Target, a PadR family transcriptional regulator: MKIGKDLVAAAATPMVLGILAEGDSYGYAILQRVGELSGGELEWSDGMLYPLLHRLERLGHVESSWGASPSGRPRKHYRLSSEGRAAFAEQRRQWTVVSKALQQVWHGHDGGDRKSGTDFFGAPALGGA

Starting design, a 63-residue minibinder: GEDEEDEEDEEIRYMKRANIKVFLSTVRLAEYALKNGIASEKEAARIIKAALDNLAYQLEVLN

Structure prediction before any mutation:
Amino acid sequence: MKIGKDLVAAAATPMVLGILAEGDSYGYAILQRVGELSGGELEWSDGMLYPLLHRLERLGHVESSWGASPSGRPRKHYRLSSEGRAAFAEQRRQWTVVSKALQQVWHGHDGGDRKSGTDFFGAPALGGA
Amino acid sequence: GEDEEDEEDEEIRYMKRANIKVFLSTVRLAEYALKNGIASEKEAARIIKAALDNLAYQLEVLN
């Protein structure tokens, strides 16, 4: 079972910015990191990632350069610019506000506050696969 | 080629539509929370502003 495509598409920008905030990376590694962070629940393709990286680069929030790869073939590496880091911080703030709101609505239905690990996007809570 | 550019344009267009849908859902969330006493007017306004600022940025990126 996969996360709905609209949610995947809406989360793509903050996810890319967040992964690059961890450190410089390249396309395949970004895709792998998405899988790791989502416990395999997110499925991204080159068709989604590449256009987004190009747009972020055009906007000046991501920068690229050519570098080595383990296979010896040159690969394009990406990093956040200073503007990209500021954009990530703002994205994190916005998504935190929305995530907190969702949790408040869920809490209102449960009638109590509890730490069940049902974070919106966050912890790899067990939920029973 | 032009076929690849057309596919990229369609993907970007889809991402724009998805972001608009998520924004609208978030506005409905804020309205629900306000009407049901889960959020104050101030909290609902913060949620809507965050969603609007997010949409504006996302559309700027995807433009």

The site is mostly helical, taking in target residues from Lys5 to Leu17, Gly47 to His61 and Ala87 to His109. The binder meets it with two helices. All structures and binding effects described here are computed, not measured. Each step is compared with the working design, the best one so far.

Q: Binder Ile12 rests on target Pro51 and Arg55, and binder Ala50 on target Gln94 and Val97. Do lysine in place of Ile12 and valine in place of Ala50 improve binding?

A: No, predicted binding is far worse. Val50 keeps alanine's partners, but Lys12 loses its packing and sits near the like-charged Arg55. Binder Leu62 also loses its backbone hydrogen bond to that arginine. Repulsion may contribute, though this step cannot separate the swaps.

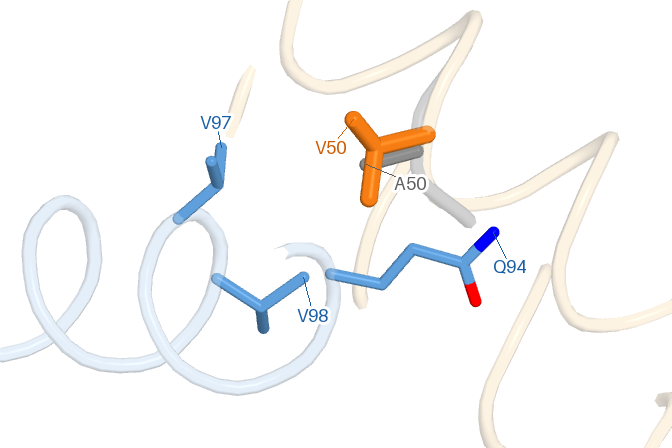
Valine in place of Ala50 near target Gln94, Val97 and Val98, with the old side chain gray, the new one orange and the target blue. In every panel, a dashed line is a polar contact in that particular model; the text counts only contacts that most of the models share.

Q: What happens to binding with only lysine in place of Ile12, the binder residue lying against target Pro51 and Arg55?

A: It likely goes down. Lys12 finds no stable partner, binder Tyr14 slips off target Lys5, and the Leu62 bond is lost again. A flexible, positive side chain is probably a poor substitute for a hydrophobic one beside an arginine.

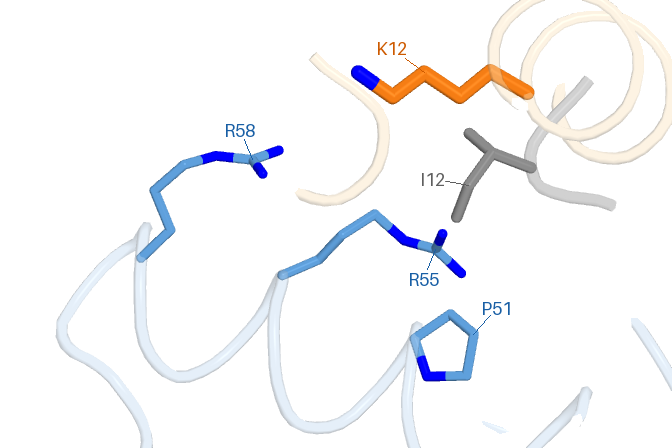
Lysine in place of Ile12, with target Pro51, Arg55 and Arg58.

Q: Binder Ala50 touches target Gln94 and Val97, while binder Gln58 hydrogen-bonds to target Thr13 and the Ala10 backbone. How do methionine in place of Ala50 and glutamate in place of Gln58 affect recognition?

A: Predicted recognition suffers. Met50 keeps the same neighbours, and Glu58 holds Thr13 but loses the bond to Ala10. Glutamate lacks the amide that can donate to a backbone carbonyl, which may matter, although either swap could be responsible.

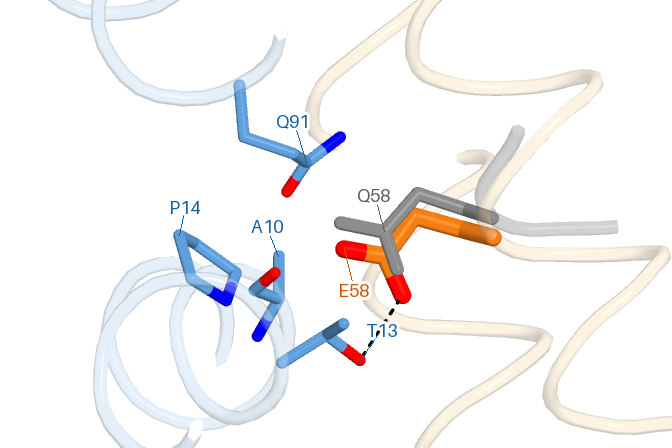
Glutamate in place of Gln58, with target Ala10, Thr13, Pro14 and Gln91.

Q: Binder Leu62 hydrogen-bonds through its backbone to target Arg55. What does valine in place of Leu62 do to the strength of the complex?

A: It weakens it in the model. That bond survives and binder Met15 gains contact with target Leu52, but Tyr14 loses its bond to the target's Lys5 backbone. The local contacts offer little explanation, though valine's lower helix preference could play a part.

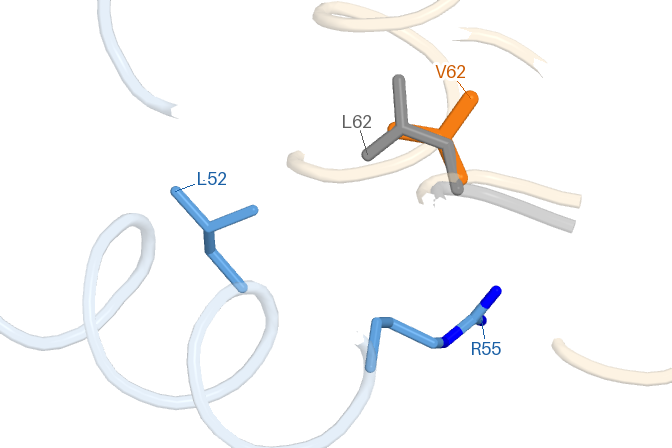
Valine in place of Leu62, with target Leu52 and Arg55.

Q: Binder Glu60 leans on target Leu59. Does isoleucine in place of Glu60 reduce affinity?

A: No, predicted affinity stays about the same, and the swap is not kept. Ile60 also touches Leu59, suggesting that this contact gains little from a more hydrophobic side chain.

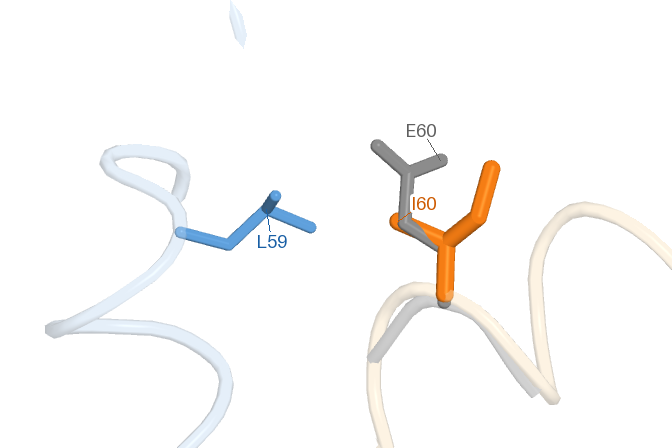
Isoleucine in place of Glu60, with target Leu59.

Q: Binder Glu11 lies against target Met48. Suppose methionine were in place of Glu11. Would the design become a poorer binder?

A: No, it is predicted to be a better one, and it becomes the working design. Met11 covers target Gly47 as well as Met48. A flexible, nonpolar side chain probably suits this uncharged patch better than a carboxylate, which is costly to remove from water.

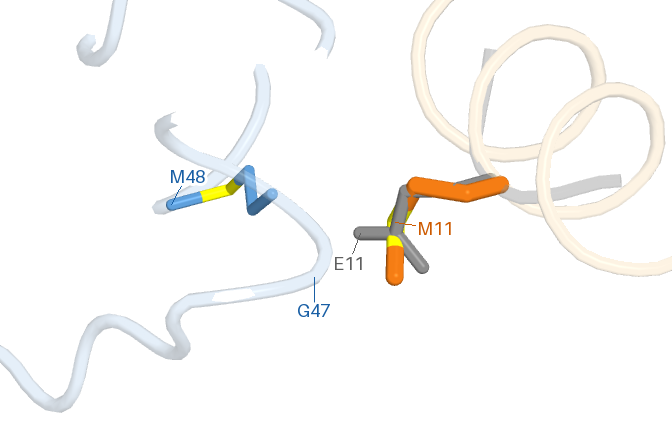
Methionine in place of Glu11, with target Gly47 and Met48.

Q: Binder Ala18 sits against target Asp6. Does tyrosine in place of Ala18 improve binding?

A: No, it makes predicted binding far worse. Tyr18 reaches target Ala9 as well as Asp6, but binder Tyr14 loses its bond to the target's Lys5 backbone. The ring may be too large for the space between the helices.

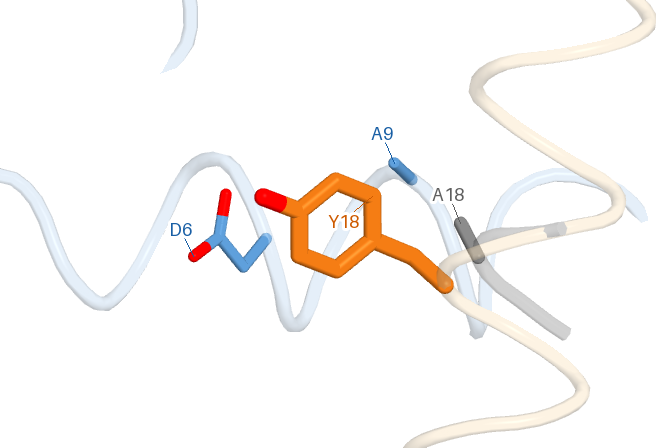
Tyrosine in place of Ala18, with target Asp6 and Ala9.

Q: Binder Tyr57 hydrogen-bonds to target His61 and nestles against His61, Ala87 and Gln91. What happens to binding with serine in place of Tyr57?

A: It likely goes down. Ser57 only grazes target Gln91 and Gln94, and the His61 bond is gone. Serine appears too short to fill the ring's space or reach the histidine.

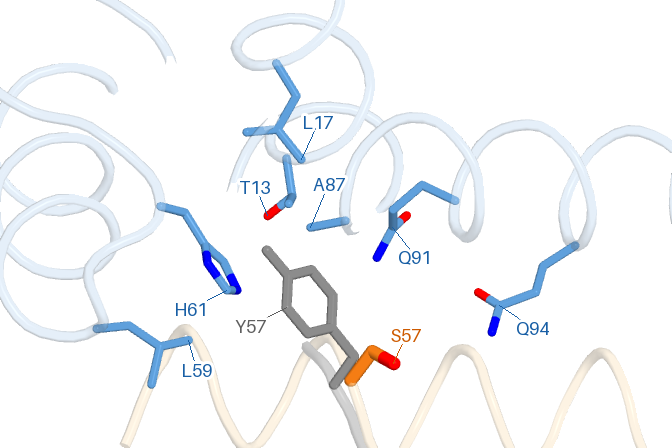
Serine in place of Tyr57, with target residues including His61, Ala87, Gln91 and Gln94.

Q: Binder Tyr14 lies on target Lys5 and Ala9 and hydrogen-bonds to the backbone of Lys5 and Asp6. Binder Asn63 bonds through its backbone to target Arg58. What is the effect on recognition of phenylalanine in place of Tyr14 and serine in place of Asn63?

A: Predicted recognition improves, and both swaps join Met11 in the working design. Phe14 keeps the packing without the hydrogen bonds, Ser63's backbone bonds to both Arg55 and Arg58, and binder Met15 now meets target Leu52. The tyrosine hydroxyl seems dispensable here, but neither swap can be credited alone.

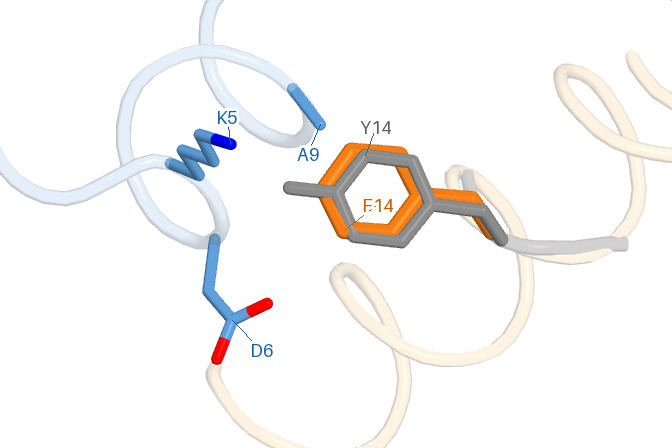
Phenylalanine in place of Tyr14, with target Lys5, Asp6 and Ala9.

Q: What does aspartate in place of Ala18, the binder residue touching target Asp6, do to the strength of the complex?

A: It weakens it greatly in the model. Asp18 touches Asp6 and target Ala9, bringing two negative charges together. Binder Phe14 comes away from target Lys5 and Ala9, and Met15 from Leu52. Repulsion probably adds to a shortage of room, since uncharged tyrosine also fares badly here.

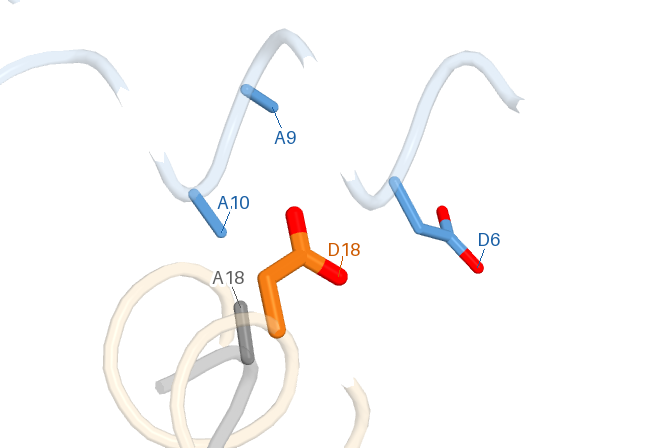
Aspartate in place of Ala18, with target Asp6, Ala9 and Ala10.

Q: Binder Ala18 touches target Asp6, and binder Asn54 hydrogen-bonds to target Gln91 and, through a backbone bond, Gln94. Do tryptophan in place of Ala18 and histidine in place of Asn54 reduce affinity?

A: Yes, predicted affinity falls sharply. The model cannot place the binder reliably, so there are no new contacts to interpret. Crowding by tryptophan would fit the earlier results at position 18, but histidine's share is unknown.

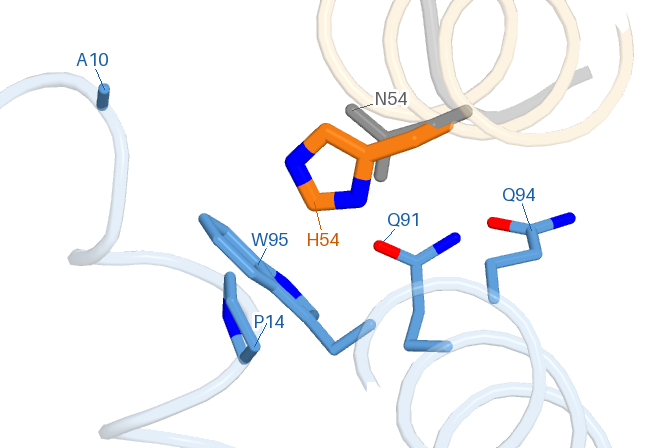
Histidine in place of Asn54, with target residues including Gln91, Gln94 and Trp95.

Q: Binder Glu10 has no lasting target contact, and Glu60 touches target Leu59. Suppose glycine were in place of Glu10 and lysine in place of Glu60. Would the design become a poorer binder?

A: No, it is predicted to be about as good as before, and neither swap is kept. Gly10 makes no steady contact either, and Lys60 still touches Leu59. Position 60 seems fairly indifferent to charge.

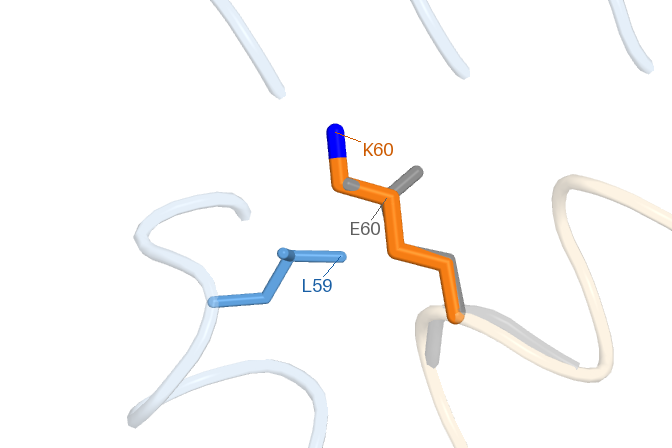
Lysine in place of Glu60, with target Leu59.

Q: Binder Tyr57 bonds to target His61 and rests on His61, Ala87 and Gln91, while binder Ser63's backbone bonds to target Arg55 and Arg58. Do phenylalanine in place of Tyr57 and alanine in place of Ser63 improve binding?

A: No, predicted binding is worse. Phe57 keeps the packing and adds target Leu17, but has no hydroxyl for His61. Ala63 retains only the bond to Arg55. Either lost bond could matter, and the swaps are not separated.

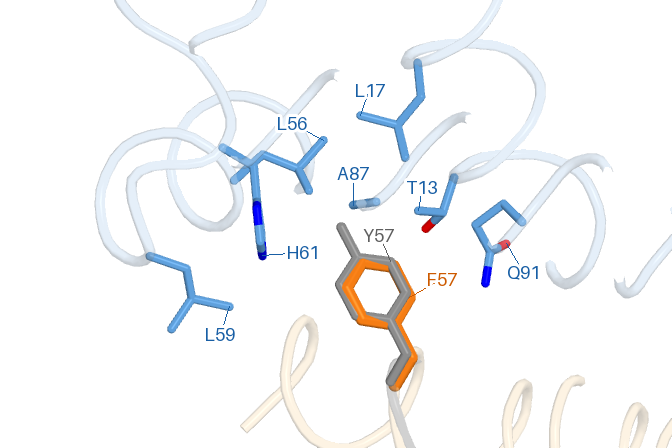
Phenylalanine in place of Tyr57, with target residues including Leu17, His61, Ala87 and Gln91.

Q: Binder Ala45 has no steady contact with the target. What happens to binding with glycine in place of Ala45?

A: It likely stays put, and the working design keeps alanine. Gly45 is also out of contact, and any loosening of the helix seems too small to show.

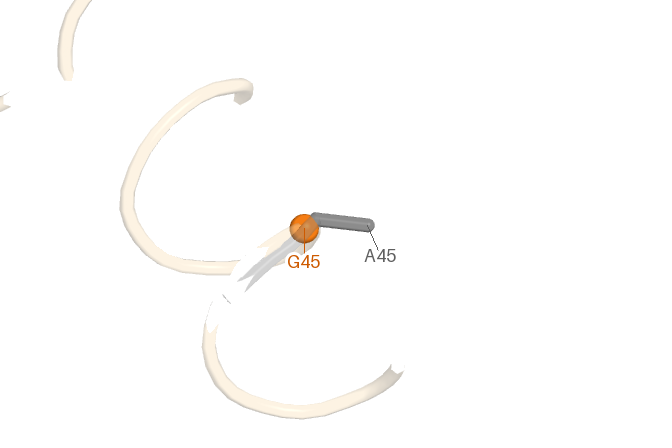
Glycine in place of Ala45, with no target residue close enough to draw.

Q: Binder Ala18 touches target Asp6, and binder Gln58 bonds to target Thr13 and the Ala10 backbone. How do leucine in place of Ala18 and histidine in place of Gln58 affect recognition?

A: Predicted recognition suffers badly. Leu18 presses on Asp6 and target Ala9, while binder Asn19 loses touch with Ala10. His58 rests on Thr13 and target Pro14 but makes neither of glutamine's hydrogen bonds. Both crowding and lost bonds may contribute.

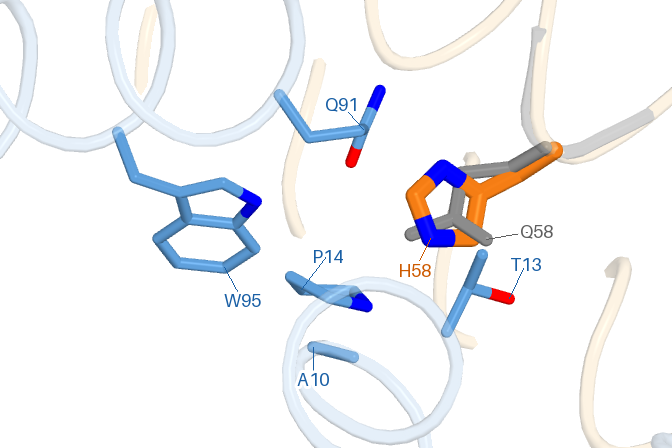
Histidine in place of Gln58, with target residues including Ala10, Thr13 and Pro14.

Q: Binder Ala50 faces target Gln94 and Val97. What does valine in place of Ala50, on its own, do to the strength of the complex?

A: Nothing notable in the model, so it is not kept. Val50 touches the same residues. Binder Asp53 no longer sits near the like-charged target Glu90, but binder Arg46 approaches target Arg93. Valine seems tolerated here, leaving unexplained why it deepens the loss when paired with Lys12 in the starting design.

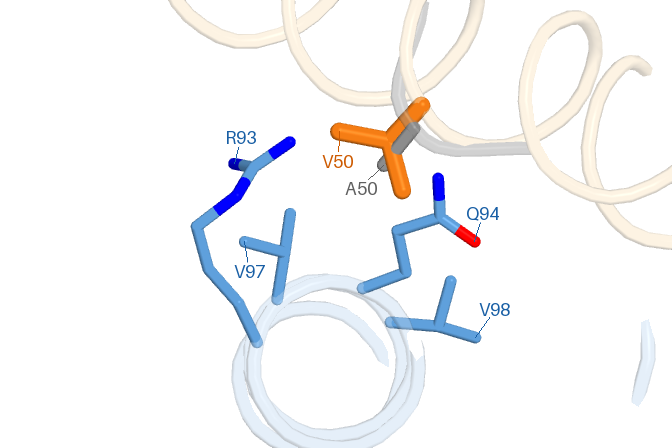
Valine in place of Ala50, with target Arg93, Gln94, Val97 and Val98.

Q: Does asparagine in place of Ala50, the binder residue against target Gln94 and Val97, reduce affinity?

A: Yes, predicted affinity drops. Asn50 keeps both neighbours but gains no hydrogen bond, and binder Thr26 loses contact with target Val98. An unpaired amide probably suits this spot less well than a compact nonpolar group.

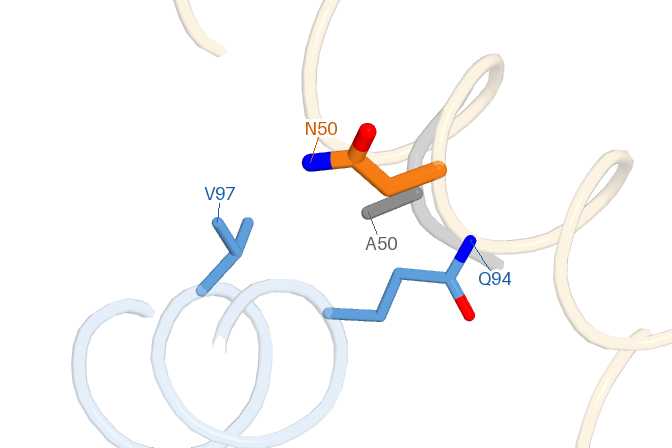
Asparagine in place of Ala50, with target Gln94 and Val97.

The best design overall carries methionine in place of Glu11, phenylalanine in place of Tyr14 and serine in place of Asn63. It is predicted to bind better than the starting design, with a confidently modelled interface.

Final design: GEDEEDEEDEMIRFMKRANIKVFLSTVRLAEYALKNGIASEKEAARIIKAALDNLAYQLEVLS

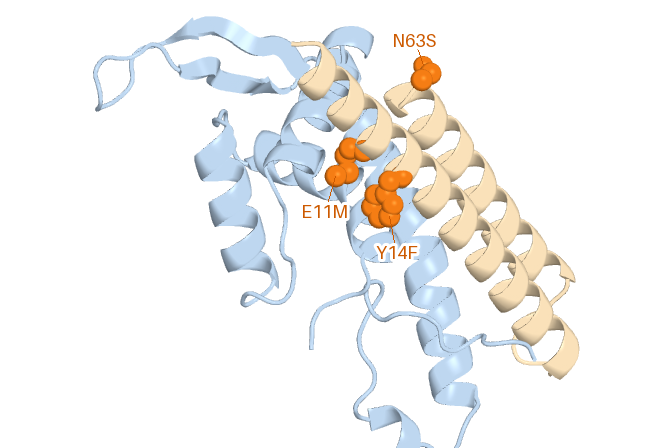
The whole final complex, with the target pale blue, the binder pale orange and the side chains that differ from the start as orange spheres.

Q: What does this target want from a binder?

A: On the binder's first helix, the predictions favor nonpolar side chains: methionine at 11 over target Gly47 and Met48, isoleucine at 12 beside target Arg55, and an aromatic ring at 14 against target Lys5 and Ala9. They most strongly favor keeping alanine at 18, facing target Asp6.

On the second helix, they favor alanine or valine at 50, tyrosine at 57 to reach target His61, and leucine over valine at 62. Glutamine at 58 and asparagine at 54 supply modelled hydrogen bonds worth preserving, although both are changed only in paired swaps. Serine at 63, adopted together with Phe14, bonds through its backbone to target Arg55 and Arg58. Binder Leu29, Tyr32, Ile38 and Ile47 cover the target stretch from Ala101 to Val105, and Lys21 forms a salt bridge with target Asp6, but these go untested. Binder positions 10, 45 and 60 appear tolerant.

The predictions argue against lysine at 12, bulk or negative charge at 18, a polar amide at 50, and shrinking the ring at 57.